Student: A cysteine sits mid-strand in this binding site, with a leucine on one side and a methionine on the other. What does a patch like that ask of a binder? Here are the two chains I'm starting from.
Target, the LytTR family DNA-binding domain-containing protein from Prevotellaceae: QYRERFLITKGDELCMLCVDDISYINMRDNRITAFTVDGTSYPLPMSMNDLEQALDPDRFFRLNRQYIANIKGIRKISFYFGSKLMVKLKGCEDDNIVISKEKATLFKKWLEK
Starting binder, a 92-residue minibinder: MKKQIVHKIDKERAKELLKKAGPDVEKIVEEVAKEEGIDLEKPTEEELVSVFLTAFGVILTYLKEKGLDKEEYEKLVEKLDELYQKLEKKVQ

Backbone model:
Amino acid sequence: QYRERFLITKGDELCMLCVDDISYINMRDNRITAFTVDGTSYPLPMSMNDLEQALDPDRFFRLNRQYIANIKGIRKISFYFGSKLMVKLKGCEDDNIVISKEKATLFKKWLEK
Amino acid sequence: MKKQIVHKIDKERAKELLKKAGPDVEKIVEEVAKEEGIDLEKPTEEELVSVFLTAFGVILTYLKEKGLDKEEYEKLVEKLDELYQKLEKKVQ
Repeated sequence: QYRERFLITKGDELCMLCVDDISYINMRDNRITAFTVDGTSYPLPMSMNDLEQALDPDRFFRLNRQYIANIKGIRKISFYFGSKLMVKLKGCEDDNIVISKEKATLFKKWLEK
Repeated sequence: MKKQIVHKIDKERAKELLKKAGPDVEKIVEEVAKEEGIDLEKPTEEELVSVFLTAFGVILTYLKEKGLDKEEYEKLVEKLDELYQKLEKKVQ
């Protein structure tokens, strides 16, 4: 059974984040943040490994150590040297997200489903 | 699809709920629902989210008053999440 919602704190506010609203999740400086398609960010109290297991693999893919993407959050995929791929995400300022050669094979199969 | 519902912690309400239920997740949820007139056998989605955000705030208030214990926090939040998943199946 996959998670559909998270209970989170953001400042002095409590909220329930719907998984359907998430564009991508990143890990930066040991902080894990969900970014929604409308541009809002939410801290998540879980590791990237835990999130990968908790989220529906038909909807979310672990791109690399730092990124998990919702299929609807993928804006562009392009070839990168060494049989790697480069991915651009909706609402993400990082235009240089690289997927390793090994992961690229899995990612292509995931996209075809 | 789903709308974001946001709560702020009501510390005085949380303290009163803790007097009634202690730090027992299931009892806190039941007491919140009782106070708000919400039937946990047939909740709307909005009602269920509201009850659980209130309960989450109560748990956070308890932990702040007793001193943060990361193991206790994780245990209580895990129980809250498990209970939410069970009750979510009853949403009208």

Tutor: That cysteine is target C15, between L14 and M16. The strand is mostly greasy there, and target L7 and I8 extend the surface. Charged residues lie around it: R3 and R5 on one side, D12 and E13 on another. So a binder has to deal with both oily and charged ground.

The starting binder meets it with three elements. Its first strand runs beside the target's, and H7 makes a backbone H-bond to target L14. Helix 3 lays V49, L53 and F56 over the greasy patch. Helix 4 brings D81 to target R3 and E88 to target R5, both as salt bridges, with Y84 against R5 and M16. Keep in mind that every structure and every binding effect we discuss comes out of a computation; none was measured at the bench.

Student: Take Q4->E/Y84->F. Q4, in the loop before strand 1, uses its side chain to H-bond the backbone of target M16 and also rests on Y42. Y84, on helix 4, covers target R5 and M16. Is predicted binding preserved, improved, or reduced following this double mutation?

Tutor: Reduced, and by a wide margin in the predictions, so the starting design remains the reference. The model no longer places the mutant reliably, so there are no new contacts to trust. E4 brings a negative charge where a neutral side chain had been, and F84 gives up a hydroxyl. Either might contribute, but the pair can't be separated here.

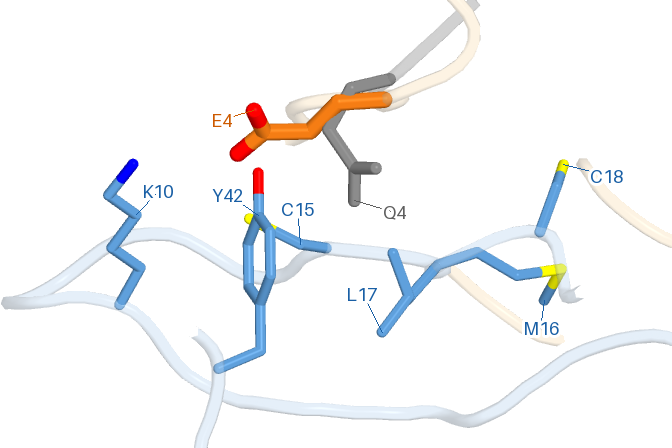
Q4->E near target M16 and Y42, with the old side chain in gray, the new one in orange and the target's residues in blue. These views use one predicted model apiece and draw its polar contacts as dashes; the text counts only contacts that most of the models share.

Student: Now a single mutation, V6->D. V6 is on strand 1 and its small greasy side chain lies against target E13. Should V6->D be considered a gain-of-binding variant?

Tutor: No, it is predicted to lose binding, and heavily. The reference is unchanged. The modelled complex loses its dependable arrangement, and because nothing else was altered, the loss belongs to this mutation. The likely reason is charge: aspartate puts a second negative group beside target E13.

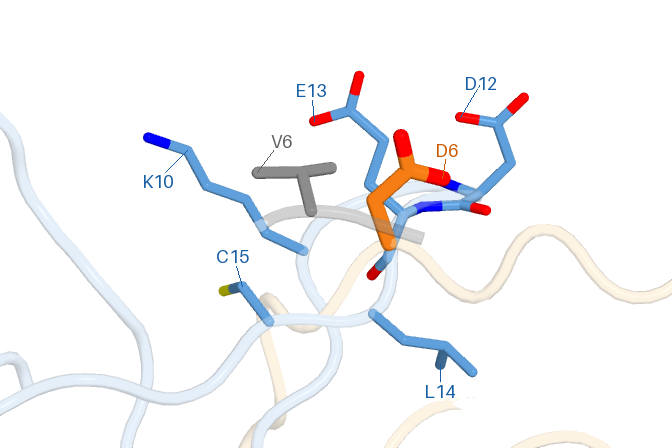
V6->D laid onto the earlier design's pose, near target E13, L14 and C15.

Student: Next is I5->K/H7->L/Q85->N. I5, in the loop, only grazes target L14 and C15. H7 offers its backbone to L14, and Q85 on helix 4 has no lasting contact with the target. Should this triple go into the affinity-maturation round?

Tutor: Yes; it seems to boost binding, with a large predicted gain, and it becomes the new reference. K5 now makes a backbone H-bond to target M16, L7 keeps the backbone H-bond to L14, and N85 H-bonds to target R5. Nearby, V6 reaches C15, and I9 gains both a backbone H-bond and packing at D12. N85 plausibly helps by giving charged R5 a polar partner, but the three mutations arrive together, so none earns the credit alone.

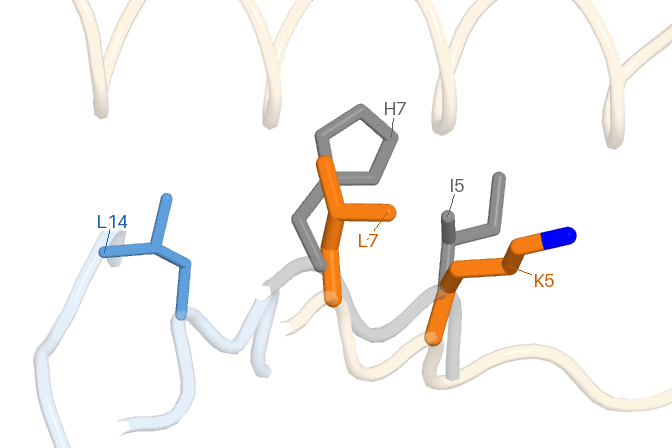
I5->K and H7->L beside target L14.

Student: Please excuse the basic question, but what does Q4->F/E78->D do to predicted affinity for the target? In the current reference, Q4 touches target L17 and D21 and H-bonds to D21. E78, on helix 4, has no stable partner.

Tutor: It raises it, by a clear but smaller step than the last one. Both mutations carry forward into the reference. F4 now lies on target M16, and D78 comes just within reach of R3. An aromatic ring on a greasy methionine is a sensible match, though which mutation matters more is unknown. The contacts don't tell the whole story, since the backbone H-bonds of K5 and L7 and V6's contact with C15 drop out of this model.

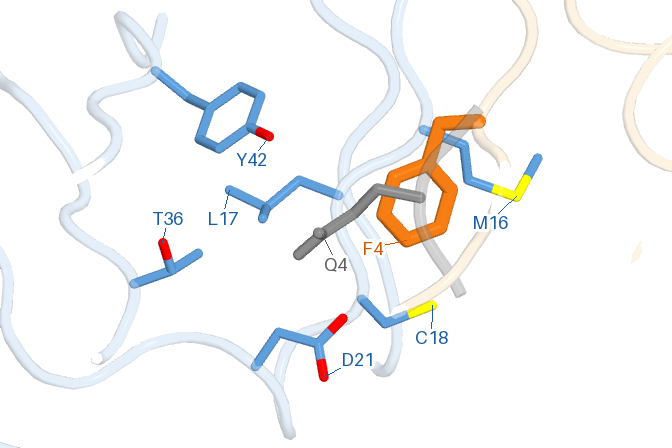
Q4->F near target M16, L17, D21 and Y42.

Student: Consider K2->R/V49->D/Y84->R. K2, in the loop, has slight contact with target D21. V49, on helix 3, sits on M16, and Y84 still covers R5 and M16. Predict the direction in which this mutant shifts affinity.

Tutor: Downward; affinity is expected to drop a long way, and the reference holds. The mutant has no trustworthy binding pose. D49 would set a charge against greasy M16, and R84 would bring a positive charge to target R5, so both look unfavorable. K2->R keeps its charge, but its own effect is hidden in the group.

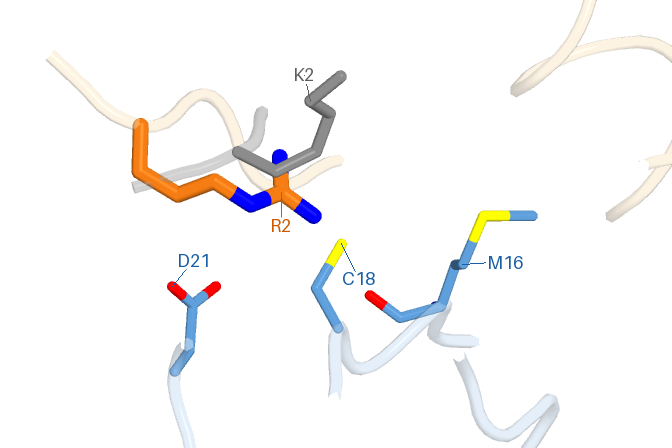
K2->R laid onto the earlier design's pose, near target M16, C18 and D21.

Student: What about F56->L/L60->W, both on helix 3? F56 fills the space over target L7, I8 and L14, while L60 makes light contact with T9 and L14. Classify the predicted effect on interface affinity: enhancing, neutral, or detrimental?

Tutor: Detrimental, strongly so by prediction. We keep the reference. The model can't settle on how this mutant would bind. One mutation shrinks a large aromatic and the other enlarges a neighbor, so a disturbed fit is a fair inference, without saying which change does the damage.

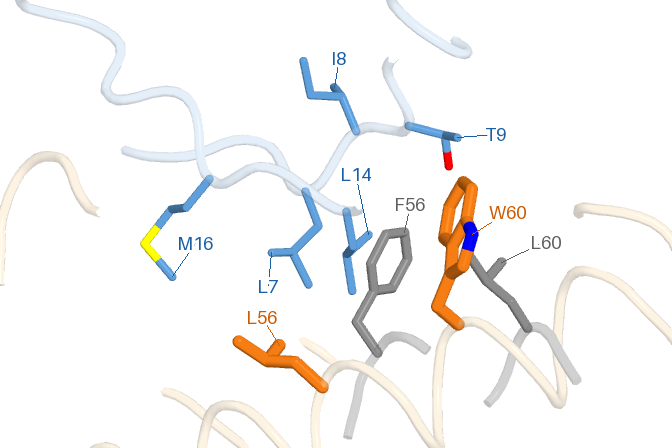
F56->L and L60->W near target L7, I8, T9 and L14.

Student: Then L7->V/Y84->E/E88->D. The binder's L7 lightly touches target D12, E13 and L14. Y84 lies over R5 and M16, and E88 forms a salt bridge with R5. Is predicted binding preserved, improved, or reduced?

Tutor: Reduced, again by a large predicted margin, and the reference stays put. No reliable contacts survive to be read. E84 could in principle attract target R5, yet it gives up the aromatic ring that also covers M16, and D88 is a shorter acid than the one it replaces. Those are possible costs, not separable ones.

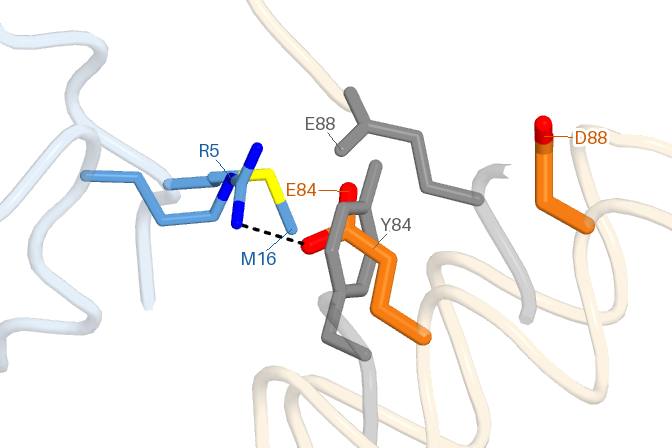
Y84->E and E88->D near target R5 and M16.

Student: A14->Y stands alone. A14 is on helix 1 and has no settled contact with the target. Should A14->Y be considered a gain-of-binding variant?

Tutor: Yes, it is predicted to gain binding, and by a lot. Y14 enters the reference. Its ring now covers target L14, and the binder's M1 comes down on C15, M16 and L17. As the only mutation, it can take the credit: a large aromatic probably adds greasy contact where alanine was too small to reach.

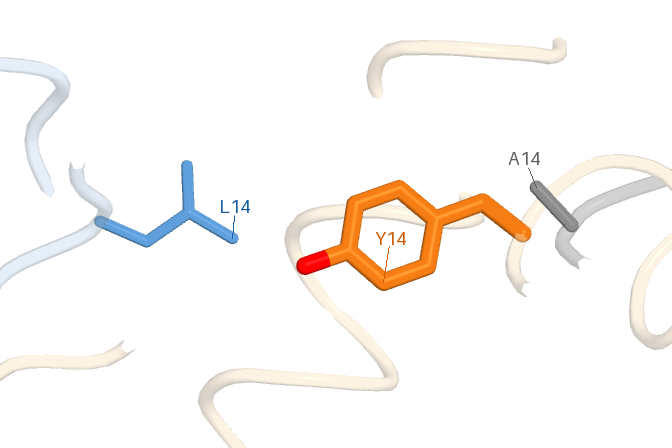
A14->Y beside target L14.

Student: Now L53->N/F56->L/Y84->M. L53, on helix 3, covers target L14, C15 and M16. F56 covers L7, I8 and L14, and Y84 covers R5 and M16. Should this triple go into the affinity-maturation round?

Tutor: No; it seems to undermine binding, with a large predicted loss. The reference is kept. The modelled partners don't hold a definite arrangement. N53 would put a polar group on the greasiest stretch of the target, which is a likely cost, but the other two mutations also remove aromatic rings.

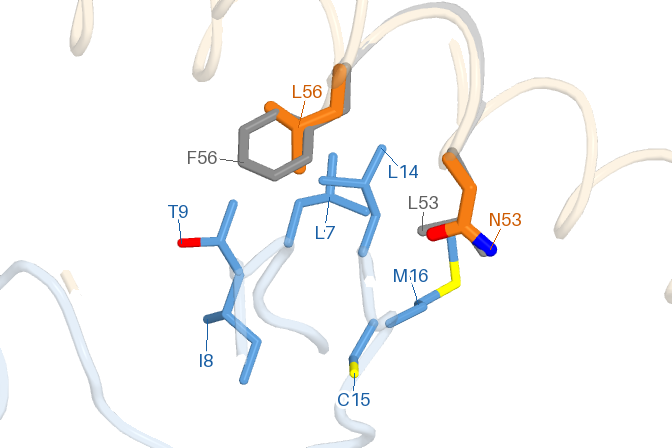
L53->N and F56->L laid onto the earlier design's pose, near target L7, I8, L14, C15 and M16.

Student: Please excuse another basic one: what does M1->F/V6->M/K8->Y do to predicted affinity? M1 touches target C15, M16, L17 and Y42. V6 touches E13 and C15, and K8 on strand 1 forms a salt bridge with D12.

Tutor: It reduces it greatly, so all three residues stay as they were in the reference. The mutant's docking is too uncertain to list contacts. The plainest suspect is K8->Y, because tyrosine has no positive charge to offer target D12. The two swaps of one greasy residue for another may also contribute.

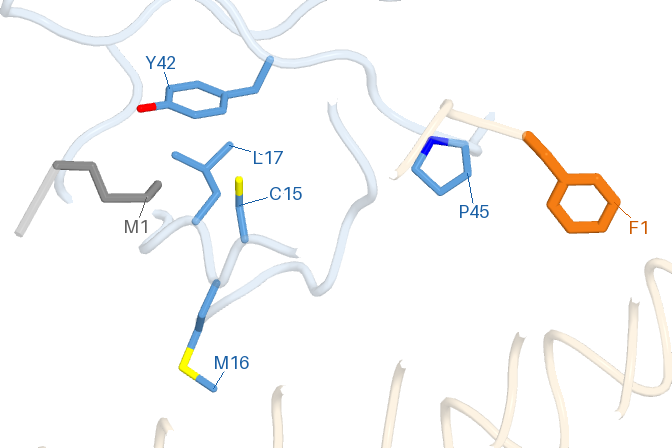
M1->F laid onto the earlier design's pose, near target C15, M16, L17 and Y42.

Student: Try V6->L/L80->M/D81->R. V6 touches target E13 and C15. L80, on helix 4, sits on L7, and D81 pairs with both R3 and R5. Predict the direction in which affinity shifts.

Tutor: Downward; affinity likely drops sharply, and the reference is untouched. The model gives no firm picture of the mutant bound. D81->R turns attraction into repulsion next to two arginines, which is probably costly. Whether L6 or M80 would be tolerated without it remains open.

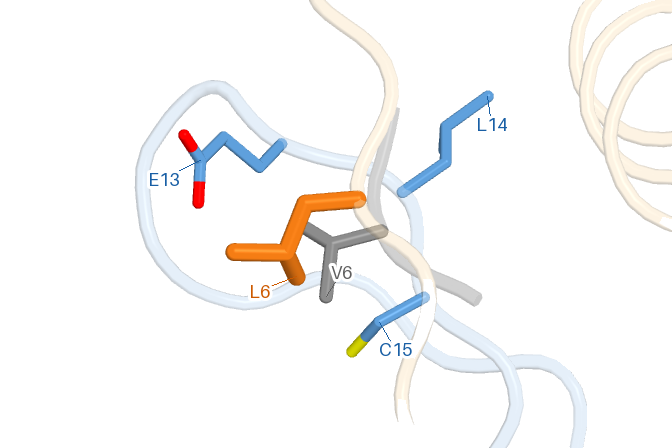
V6->L near target E13, L14 and C15.

Student: One mutation, L7->Q. In the reference, this strand 1 residue makes a backbone H-bond to target L14. How would you classify its predicted effect: enhancing, neutral, or detrimental?

Tutor: Neutral. Predicted binding is about the same, and the reference keeps L7. Q7 makes the same backbone H-bond to L14. That suggests the backbone matters more here than whether this side chain is greasy or polar.

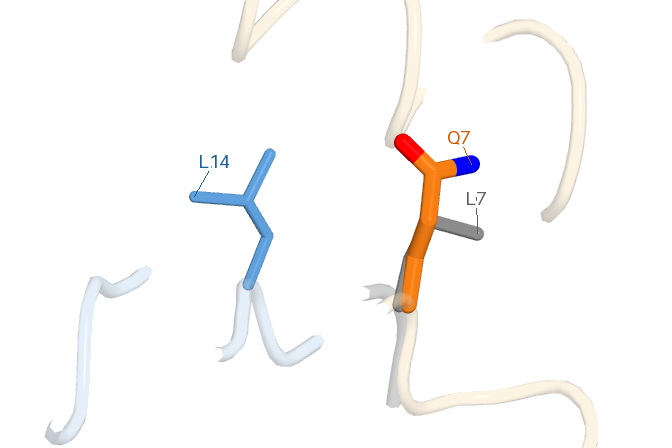
L7->Q beside target L14.

Student: Next, F56->R/Y73->F. F56 covers target L7, I8 and L14, and Y73 on helix 4 rests on P45. Is predicted binding preserved, improved, or reduced?

Tutor: Reduced, and severely in the predictions; the reference remains. No credible interface emerges for this mutant. Arginine would bring a charge into a greasy pocket, which is the likelier problem. Y73->F is the milder change, since it keeps the ring and loses only a hydroxyl, but it isn't tested alone.

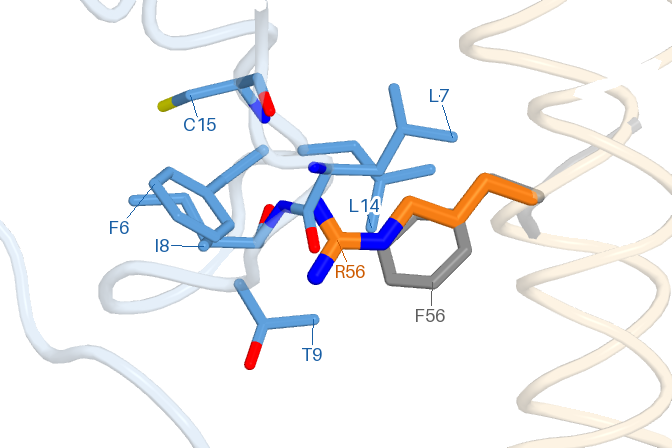
F56->R laid onto the earlier design's pose, near target L7, I8 and L14.

Student: And F56->V/E88->M? It is the same phenylalanine, plus the glutamate that forms a salt bridge with target R5. Should this be considered a gain-of-binding variant?

Tutor: No, it is predicted to lose binding by a large margin, and the reference holds. This time there are contacts to read. V56 keeps target L7 but no longer covers I8 or L14, and M88 has no steady partner. D78 and D81 also lose their salt bridges with R3, and L80 comes off L7. Valine is probably too small to fill the space, and methionine has no charge for R5; both losses may count.

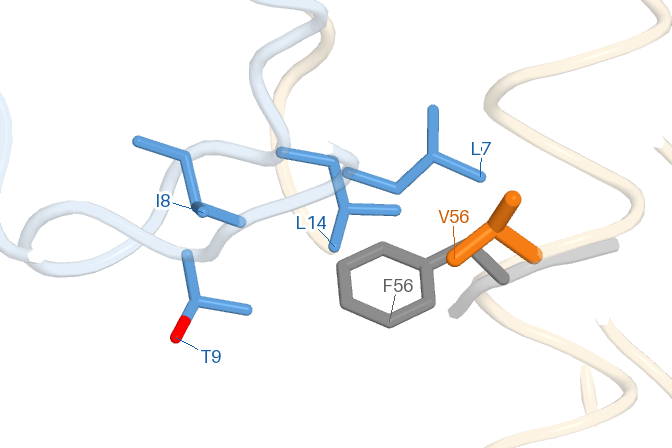
F56->V near target L7, I8, T9 and L14.

Student: Consider Y14->E/L53->M/L60->K. Y14 covers target L14, L53 covers L14, C15 and M16, and L60 just brushes T9 and L14. Should this triple go into the affinity-maturation round?

Tutor: No; it seems to undermine binding, and the predicted drop is large. The reference is unaltered. The complex can't be modelled with any assurance. Two of the three mutations bring charge to positions near greasy L14, a reasonable explanation, while L53->M stays greasy and can't be judged from this group.

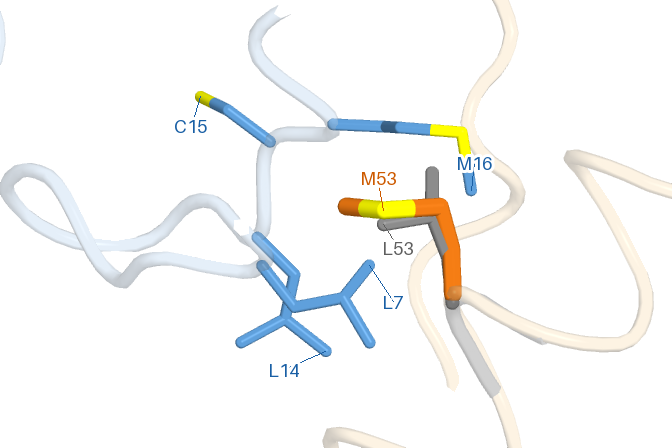
L53->M laid onto the earlier design's pose, near target L7, L14, C15 and M16.

Student: What does L7->N/V49->Y/L53->F do to predicted affinity for the target? L7 contributes its backbone H-bond to L14, V49 sits on M16, and L53 spans L14, C15 and M16.

Tutor: It reduces it, by a large amount, so the reference stays. The predicted pose falls apart. Two helix 3 residues become bulky aromatics together, and crowding is a plausible reason. L7->N looks a less likely culprit, given that glutamine was tolerated there, but that is only an analogy.

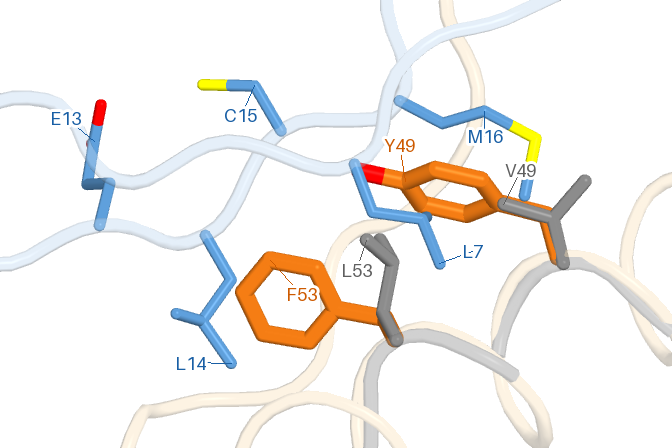
L53->F and V49->Y laid onto the earlier design's pose, near target L14, C15 and M16.

Student: Now M1->F/F56->I/D81->E. M1 touches target C15, M16, L17 and Y42, F56 covers L7, I8 and L14, and D81 pairs with R3 and R5. Predict the direction of the affinity shift.

Tutor: Downward; affinity is likely to drop steeply, and the reference is retained. The mutant yields no usable set of contacts. F56->I trades a flat ring for a smaller side chain, which may leave the pocket underfilled. D81->E preserves the charge but lengthens the side chain, and its share of the loss is unclear.

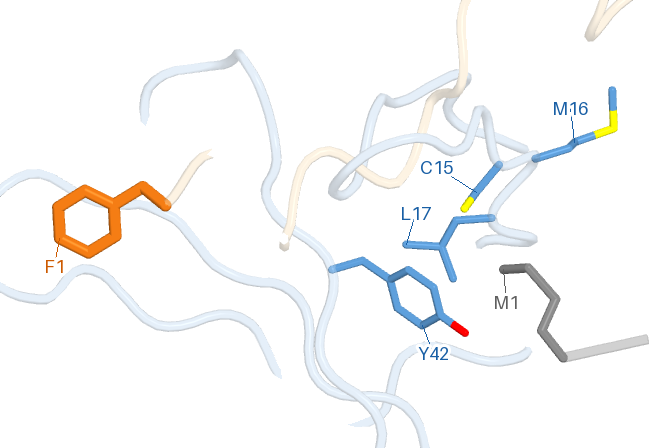
M1->F laid onto the earlier design's pose, near target C15, M16, L17 and Y42.

Student: Then F52->A/D78->A. F52, on helix 3, barely reaches target M16, and D78 forms a salt bridge with R3. Would you call the predicted effect enhancing, neutral, or detrimental?

Tutor: Neutral; predicted binding is about level with the reference, which keeps F52 and D78. A52 still has only marginal contact with M16. A78 has no steady contact, and D81 loses its salt bridge with R3 as well. F52 had little contact to lose, but the contacts don't explain why giving up the R3 links costs so little.

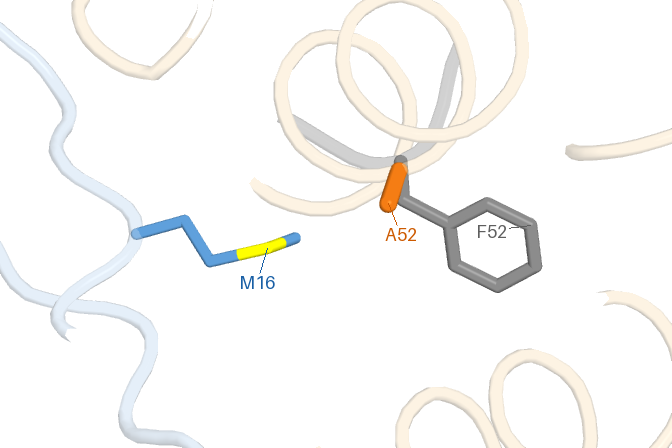
F52->A near target M16.

Student: So which design comes out on top, and what does it carry?

Tutor: The reference after A14->Y is the overall best, predicted to bind far better than the start. It carries Q4->F, I5->K, H7->L, A14->Y, E78->D and Q85->N.
Final binder: MKKFKVLKIDKERYKELLKKAGPDVEKIVEEVAKEEGIDLEKPTEEELVSVFLTAFGVILTYLKEKGLDKEEYEKLVDKLDELYNKLEKKVQ

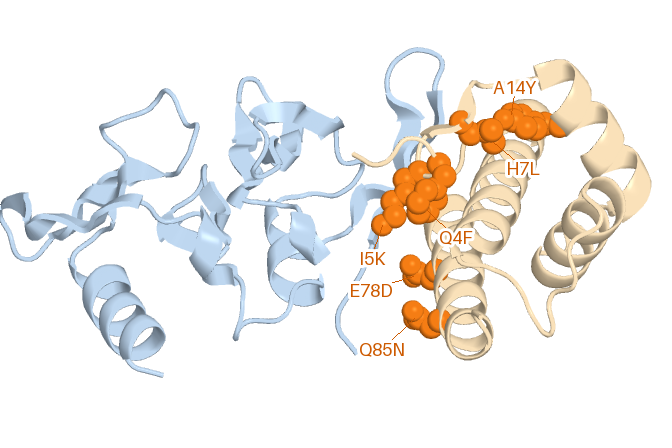
The whole final complex, with the target in pale blue, the binder in pale orange and the side chains that differ from the start as orange spheres.

Student: What, then, does this target want from a binder?

Tutor: First, the predictions favor greasy cover over target L14, C15 and M16, with L7 and I8 alongside. Binder L53, F56 and V49 supply it from helix 3, and Y14 adds to it from helix 1. Keep F56 aromatic: leucine, valine, isoleucine and arginine all appear in mutants predicted to be far worse, though always with other mutations. L53 and V49 also look best left alone, with the same caution. Y14 has the cleanest support, because it was added by itself.

Second, they favor acids facing the target's arginines. D81 and E88 fill that role, and N85 adds a polar contact with R5. Y84 belongs here too, lying over both R5 and M16; each replacement, whether phenylalanine, arginine, glutamate or methionine, falls in a losing group. D78 looks more expendable, since removing it along with F52's ring changes little.

Third, along strand 1, keep the backbone pairing with target L14. The side chain at position 7 has some freedom, as glutamine does as well as leucine. Position 6 should stay small and greasy beside target E13, and K8 suits D12. In the loop, phenylalanine at position 4 belongs to an improving pair, while glutamate there belongs to a losing one.

What to avoid is an acid beside target E13, the one harmful change seen in isolation. By inference, also avoid positive charge near R3 and R5, charged or polar groups on the greasy strand, and undersized side chains at position 56. Most losses come from combined mutations, so treat these as well-founded leanings and test single changes where you can.